# Fitting a minibinder to a Listeria DUF5072 protein

The binder covers a long, winding loop on a DUF5072 family protein from Listeria, together with the end of the preceding helix and part of a nearby strand. This surface mixes acidic side chains with aromatic and aliphatic ones. The starting design, a 92-residue minibinder, meets it with its first two helices.

Target sequence: MLERLSFTYIVQETVVRIEEQTDYPCLDFLPLRGEGAYFALETDEQEDVDSKTAWKTAYRYFIHAYAPTKAVLYAMIEQAEVSLRTKIALPPGYDIERQAGAGKQKMEMLAEDQFHAKIGFETVILHGDKMNF

Starting binder: SRERRLRKAGNWLDFFEKQYDDFLNNEEYRERIGRMLKRRGALVADALEEAGPEAPALFERVLRGEPKADFEKLLRYSRRLEALYDAVRRAQ

Predicted structure:
Amino acid sequence: MLERLSFTYIVQETVVRIEEQTDYPCLDFLPLRGEGAYFALETDEQEDVDSKTAWKTAYRYFIHAYAPTKAVLYAMIEQAEVSLRTKIALPPGYDIERQAGAGKQKMEMLAEDQFHAKIGFETVILHGDKMNF
Amino acid sequence: SRERRLRKAGNWLDFFEKQYDDFLNNEEYRERIGRMLKRRGALVADALEEAGPEAPALFERVLRGEPKADFEKLLRYSRRLEALYDAVRRAQ
Repeated sequence: MLERLSFTYIVQETVVRIEEQTDYPCLDFLPLRGEGAYFALETDEQEDVDSKTAWKTAYRYFIHAYAPTKAVLYAMIEQAEVSLRTKIALPPGYDIERQAGAGKQKMEMLAEDQFHAKIGFETVILHGDKMNF
Repeated sequence: SRERRLRKAGNWLDFFEKQYDDFLNNEEYRERIGRMLKRRGALVADALEEAGPEAPALFERVLRGEPKADFEKLLRYSRRLEALYDAVRRAQ
């Protein structure tokens, strides 16, 4: 049985993926100001999933997007979602059961030239098999 | 591609410009941004060099929290990058 991965590991790999496959910066924390066009990841919760056959951990987080216009915001959201259709890289022995949007999506105008979206996302990782002989 | 490199670098500089006051005045913020830019340094530096040969070194000094005058010089290179991006885009 492998130890569960740190939430920091999941966040860093997700940040790297978004930055590699979108046109925009991605922070691993929320900045003090929302100005500009960029992403930021915010951790939400980590939950061990009770399963009789496997050791699993669910990592839930939000992908924030900030943009000067609604059109840019929608383009950013599409780029981020496309970038995460492929599973992030993990060390040997770990496997991703699920990597997808989860929970609420929310969009708001913070100011005339400041738009914000908050998208719930979930990565569920298998790190042990309970059914071994 | 050259167009994608210029676009990404421009978006990073635009982000940095808008966040610069927080970057300058918040050590934790500066440290976090600095770590993230470490992996992107080659891309941003390559694009900045197209705007001017001294721009990469200037960017690195600004990232270390050097004088505001260096940041104002960096803004001129950011505008040159926008012009380069537009020119490359129009030619394609």

All structures and binding effects here are computed, not measured, and may be mistaken. Each variant is built on the incumbent, the best design so far, and compared with it. Substitutions are always in the binder, and target residues are marked as such.

## The second helix

Tyr29Ala trims a ring that packs against target Phe29. Does this variant at least equal the incumbent?

Result: No, it is predicted to fall short. No reliable bound arrangement emerges, probably because alanine cannot replace the contact between the rings. Tyr29 stays.

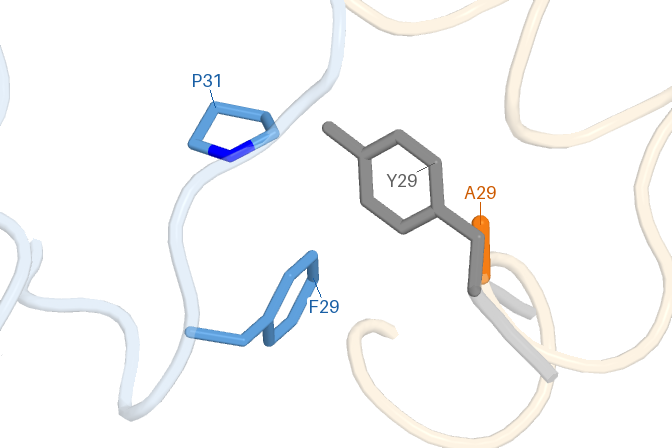
Tyr29Ala near target Phe29 and Pro31, with the old side chain gray, the new one orange and target residues blue. The close-ups each come from a single predicted structure, whose polar contacts are dashed; some don't hold up in repeat predictions, and the text doesn't count them.

Ile33Val shortens another side chain resting on target Phe29. Keep or toss?

Result: Either, as predicted binding is about the same. Valine still reaches the ring, so the extra carbon seems dispensable. A tie leaves the incumbent in place.

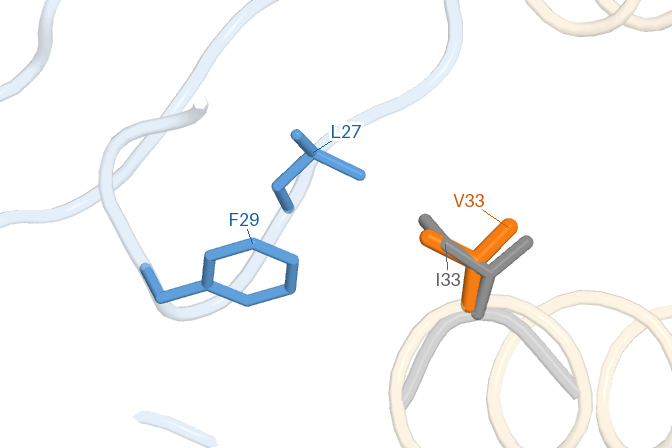
Ile33Val beside target Leu27 and Phe29.

Arg39Val replaces a residue that only grazes target Gln12 and Val16. Does the variant hold on as well as before?

Result: Yes, about as well in the model. Valine brushes target Gln12, and there was apparently little to lose. Arg39 remains.

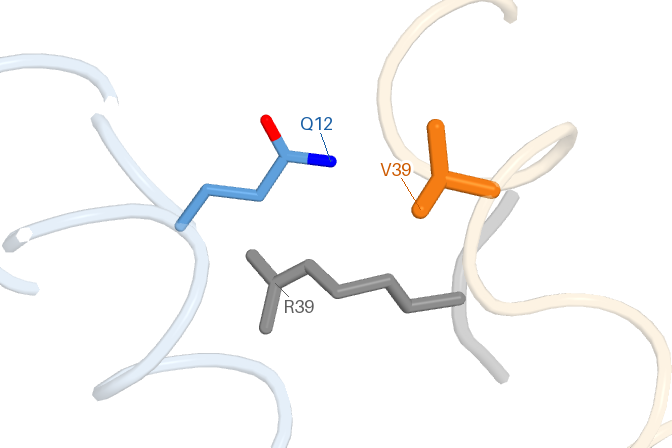
Arg39Val near target Gln12, with the old binder overlaid on the new pose.

## Along the target's loop

Phe15Tyr adds a hydroxyl to a first-helix ring lying on target Pro25, Leu27 and Tyr38. How does this affect recognition?

Result: Predicted recognition is essentially unchanged. Tyrosine loses target Pro25 but keeps the other contacts, suggesting that either ring suits this hydrophobic patch. Phe15 stays.

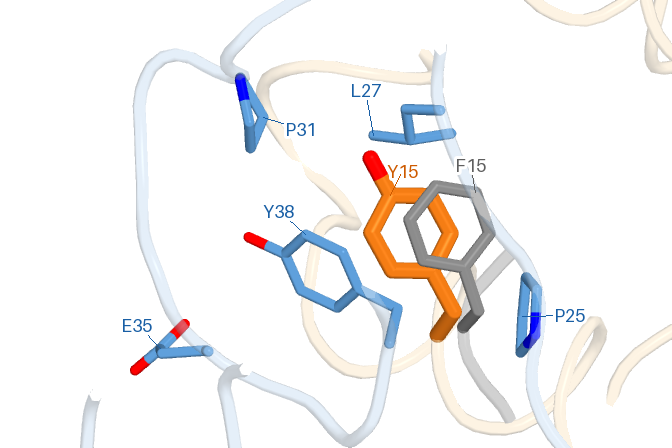
Phe15Tyr among target Pro25, Leu27, Pro31, Glu35 and Tyr38.

Arg7Glu/Arg32Gly alters both helices: Arg7 forms a salt bridge with target Asp23, and Arg32 leans on target Phe29. Is this a downgrade?

Result: No, it is computed to be a lateral move, and is not adopted. Glu7 puts like charges together and Gly32 hardly reaches the ring. New contacts may compensate: Lys8 bonds to the backbone of target Thr22, Tyr29 meets target Leu32, and Arg35 pairs with target Asp28.

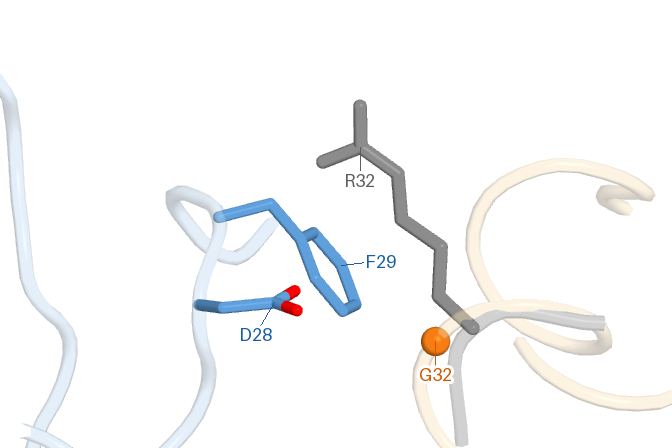
Arg32Gly beside target Asp28 and Phe29.

Arg7Asn/Phe15Glu replaces both the partner of target Asp23 and the ring on target Pro25, Leu27 and Tyr38. Does it clear the incumbent's bar?

Result: No, it is predicted to fall far short, with no dependable pose, and is dropped. Placing a charge on the hydrophobic patch is a plausible cause, though neither substitution is tested alone.

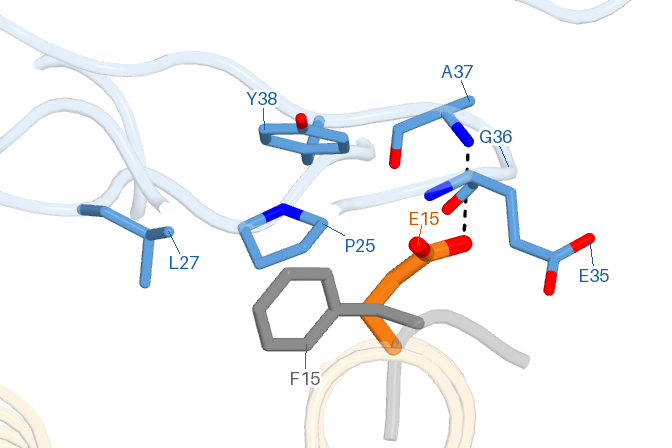
Phe15Glu near target Pro25, Leu27, Glu35 and Tyr38.

Arg7Lys changes the positive side chain paired with target Asp23. Keep or toss?

Result: Keep; predicted binding improves, making this the incumbent. Lysine packs against target Asp23 without a salt bridge in this model, while Tyr29 gains contact with target Leu32. These small changes do not clearly explain the gain.

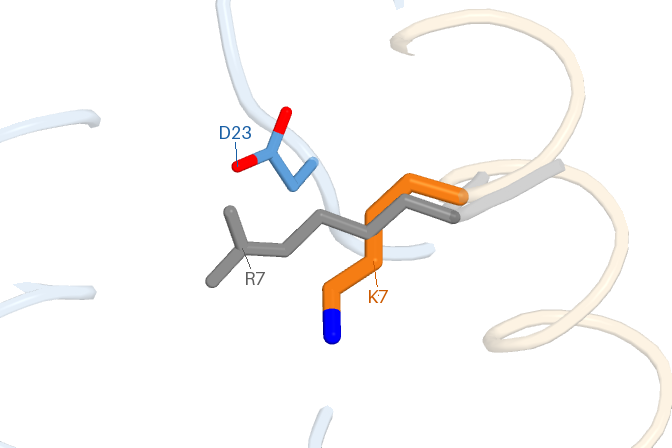
Arg7Lys beside target Asp23.

Gln19Leu removes a first-helix amide that hydrogen bonds to the backbone of target Glu35. Is the grip as good as before?

Result: No, the modelled hold is much weaker, so Gln19 stays. Leucine makes no lasting contact, probably because its hydrocarbon side chain cannot bond to exposed backbone.

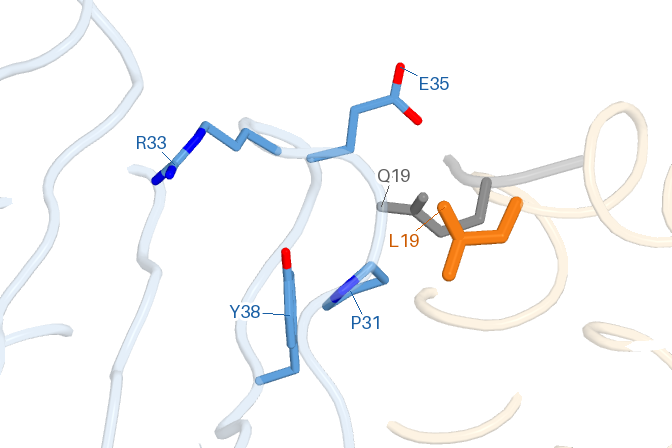
Gln19Leu near target Pro31, Arg33, Glu35 and Tyr38.

Asn11Glu changes a first-helix residue that bonds to the backbone of target Asp23 and packs on target Tyr24. What happens to recognition?

Result: It is predicted to suffer, and Asn11 stays. Glutamate keeps the packing but loses the bond. Unlike asparagine, it cannot donate a hydrogen bond to a backbone carbonyl, which may explain the decline.

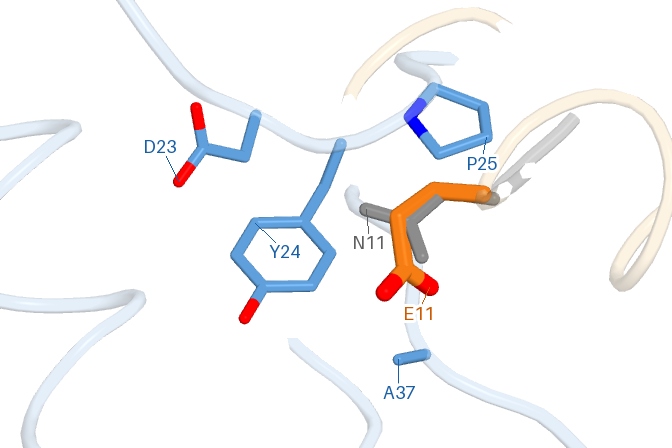
Asn11Glu near target Asp23, Tyr24 and Pro25.

## Where the target's helix meets its loop

Trp12Tyr/Arg40Met changes a first-helix ring lying on target Glu19 and Pro25, and a second-helix arginine paired with that same glutamate. Should it count as a downgrade?

Result: No, it is a large predicted upgrade and becomes the incumbent. Tyr12 packs on target Tyr24 and Pro25 and bonds to the former's backbone, while Lys8 gains a bond to the backbone of target Thr22. Met40 has no stable contact, and Gln19 loses its bond to target Glu35. The new backbone bonds may outweigh the losses, but neither substitution can be credited separately.

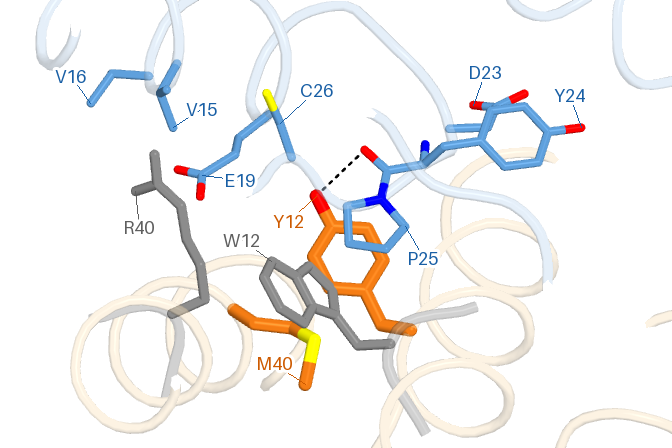
Trp12Tyr/Arg40Met near target Glu19, Tyr24 and Pro25.

Lys8Ile/Tyr12Phe removes the amine bonded to the backbone of target Glu19, Glu20 and Thr22, and the hydroxyl bonded to that of target Tyr24. Does it measure up to the incumbent?

Result: No, it is expected to bind far less well, and is discarded. Ile8 only packs on target Asp23, and Phe12 scarcely reaches target Pro25. The lost hydrogen bonds probably matter, though each substitution's share is unknown.

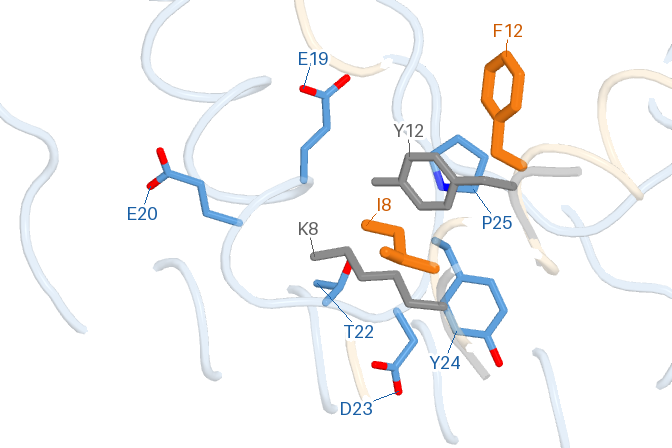
Lys8Ile/Tyr12Phe near target Glu19, Glu20, Thr22, Asp23, Tyr24 and Pro25.

## The hydrophobic patch and adjoining backbone

Phe15Val puts a small branched side chain in place of the ring on target Pro25, Leu27 and Tyr38. Keep or toss?

Result: Toss; predicted binding worsens sharply. Valine misses target Pro25, and Tyr12 slips off target Tyr24. Since tyrosine at position 15 also missed that proline without penalty, the lost aromatic surface is the likelier cause.

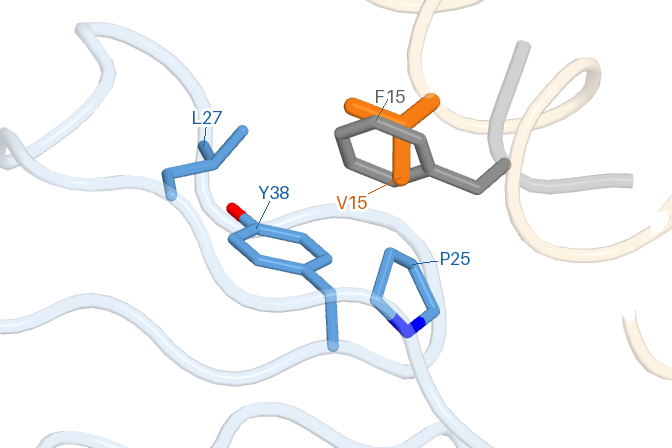
Phe15Val against target Pro25, Leu27 and Tyr38.

Phe15Leu/Arg39Lys replaces the same ring along with Arg39, which by now forms a salt bridge with target Glu19. Does the variant hold on as well?

Result: No, its predicted hold is far poorer, and it is set aside. Lys39 preserves the salt bridge, while Leu15 touches only target Leu27 and Tyr38, as valine did. That hints again at a need for a ring, although Lys39 may contribute.

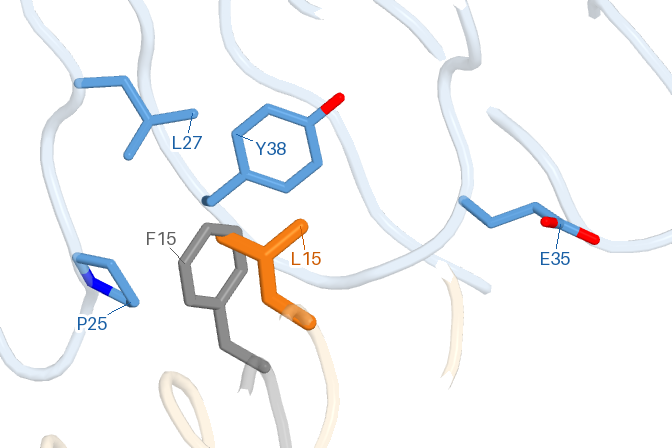
Phe15Leu against target Pro25, Leu27, Glu35 and Tyr38.

Lys8Glu reverses the charge of the residue bonded to the backbone of target Glu19, Glu20 and Thr22. How does recognition respond?

Result: It suffers greatly in the prediction, so Lys8 stays. Only packing on target Asp23 survives. Carbonyls at the end of a helix favor a positive hydrogen bond donor, which would explain why neither glutamate nor isoleucine reproduces these bonds.

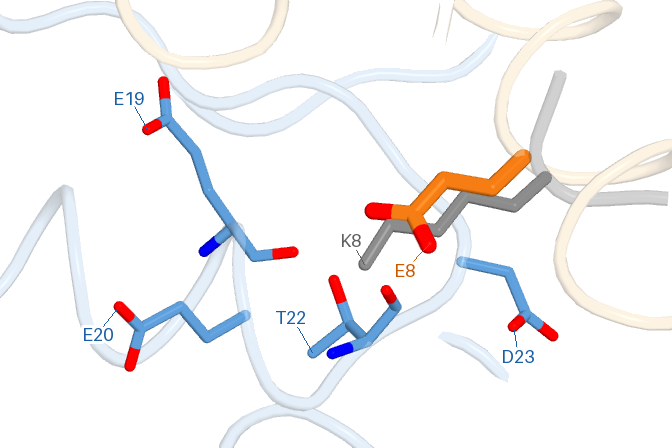
Lys8Glu near target Glu19, Glu20, Thr22 and Asp23.

Asn11Phe puts a ring where the amide bonds to the backbone of target Asp23 and touches target Tyr24. Is it a step down?

Result: Yes, a large predicted downgrade, and it is not kept. The binder shifts, Phe11 settles on target Pro25 and Tyr38, and Lys8 loses its bond to target Glu20. The ring cannot make asparagine's bond and may be too bulky for its place.

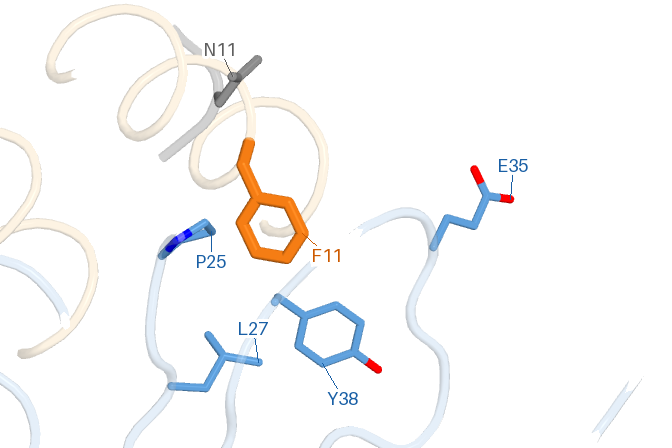
Asn11Phe near target Pro25, Leu27, Glu35 and Tyr38, with the old binder overlaid on the new pose.

Asn11His brings a polar ring to that same site beside target Asp23 and Tyr24. Does it reach the incumbent's level?

Result: No, it is computed to fall far below, leaving Asn11 in place. Histidine packs on target Tyr24 and Pro25 but makes no backbone bond. Every replacement tried here loses that bond, suggesting that asparagine's geometry matters as well as its polarity.

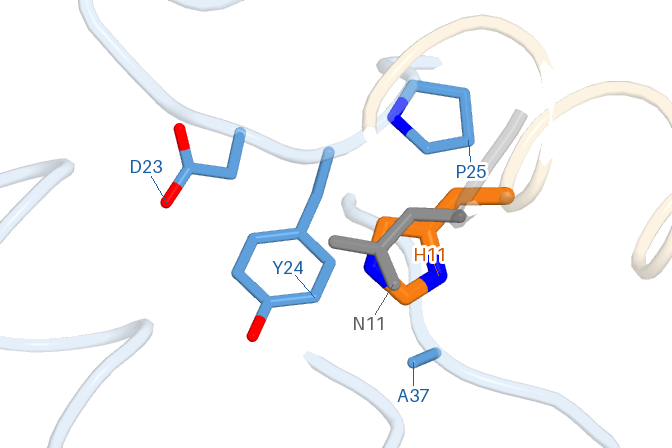
Asn11His near target Asp23, Tyr24 and Pro25.

## The far side of the loop

Asp22Pro removes a salt bridge to target Arg33 from late in the first helix. Keep or toss?

Result: Keep; predicted binding improves, and this becomes the incumbent. Pro22 packs on target Leu32 and Arg33, Gln19 bonds to the backbone of that arginine, and Phe15 reaches target Pro31. Proline often disrupts helices, but here closer packing seems to outweigh the lost charge pair.

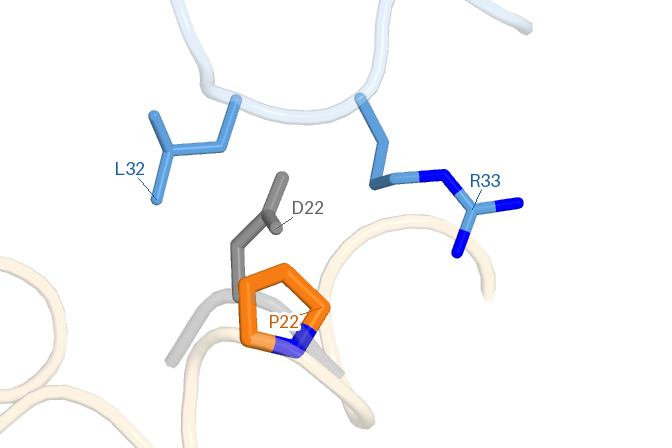
Asp22Pro beside target Leu32 and Arg33.

## What the target asks of a binder

The best design carries Arg7Lys/Trp12Tyr/Asp22Pro/Arg40Met. It is predicted to bind far better than the start, with a confidently modelled interface.

Final binder: SRERRLKKAGNYLDFFEKQYDPFLNNEEYRERIGRMLKRMGALVADALEEAGPEAPALFERVLRGEPKADFEKLLRYSRRLEALYDAVRRAQ

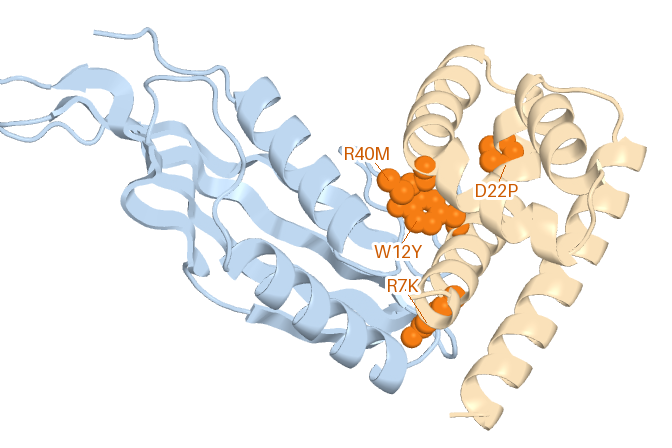
The final complex, with the target pale blue, the binder pale orange and side chains that differ from the start as orange spheres.

The predictions favor hydrogen bonds to the target's exposed backbone: from Lys8 at the helix end, Asn11 at target Asp23, and Gln19 near target Arg33 and Glu35. Tyr12 also bonds to target Tyr24, although its benefit is seen only together with Met40.

They also favor an aromatic ring at binder position 15 over target Leu27 and Tyr38, Tyr29 against target Phe29, and Pro22 against target Leu32 and Arg33. Lysine is preferred to arginine at position 7 and pairs with target Asp23 in the final model. Positions 33 and 39 tolerate valine in the starting design.

The changes to avoid, by these predictions, are acidic residues at binder positions 8 and 11, rings at 11, leucine at 19, and loss of the ring at 15 or 29.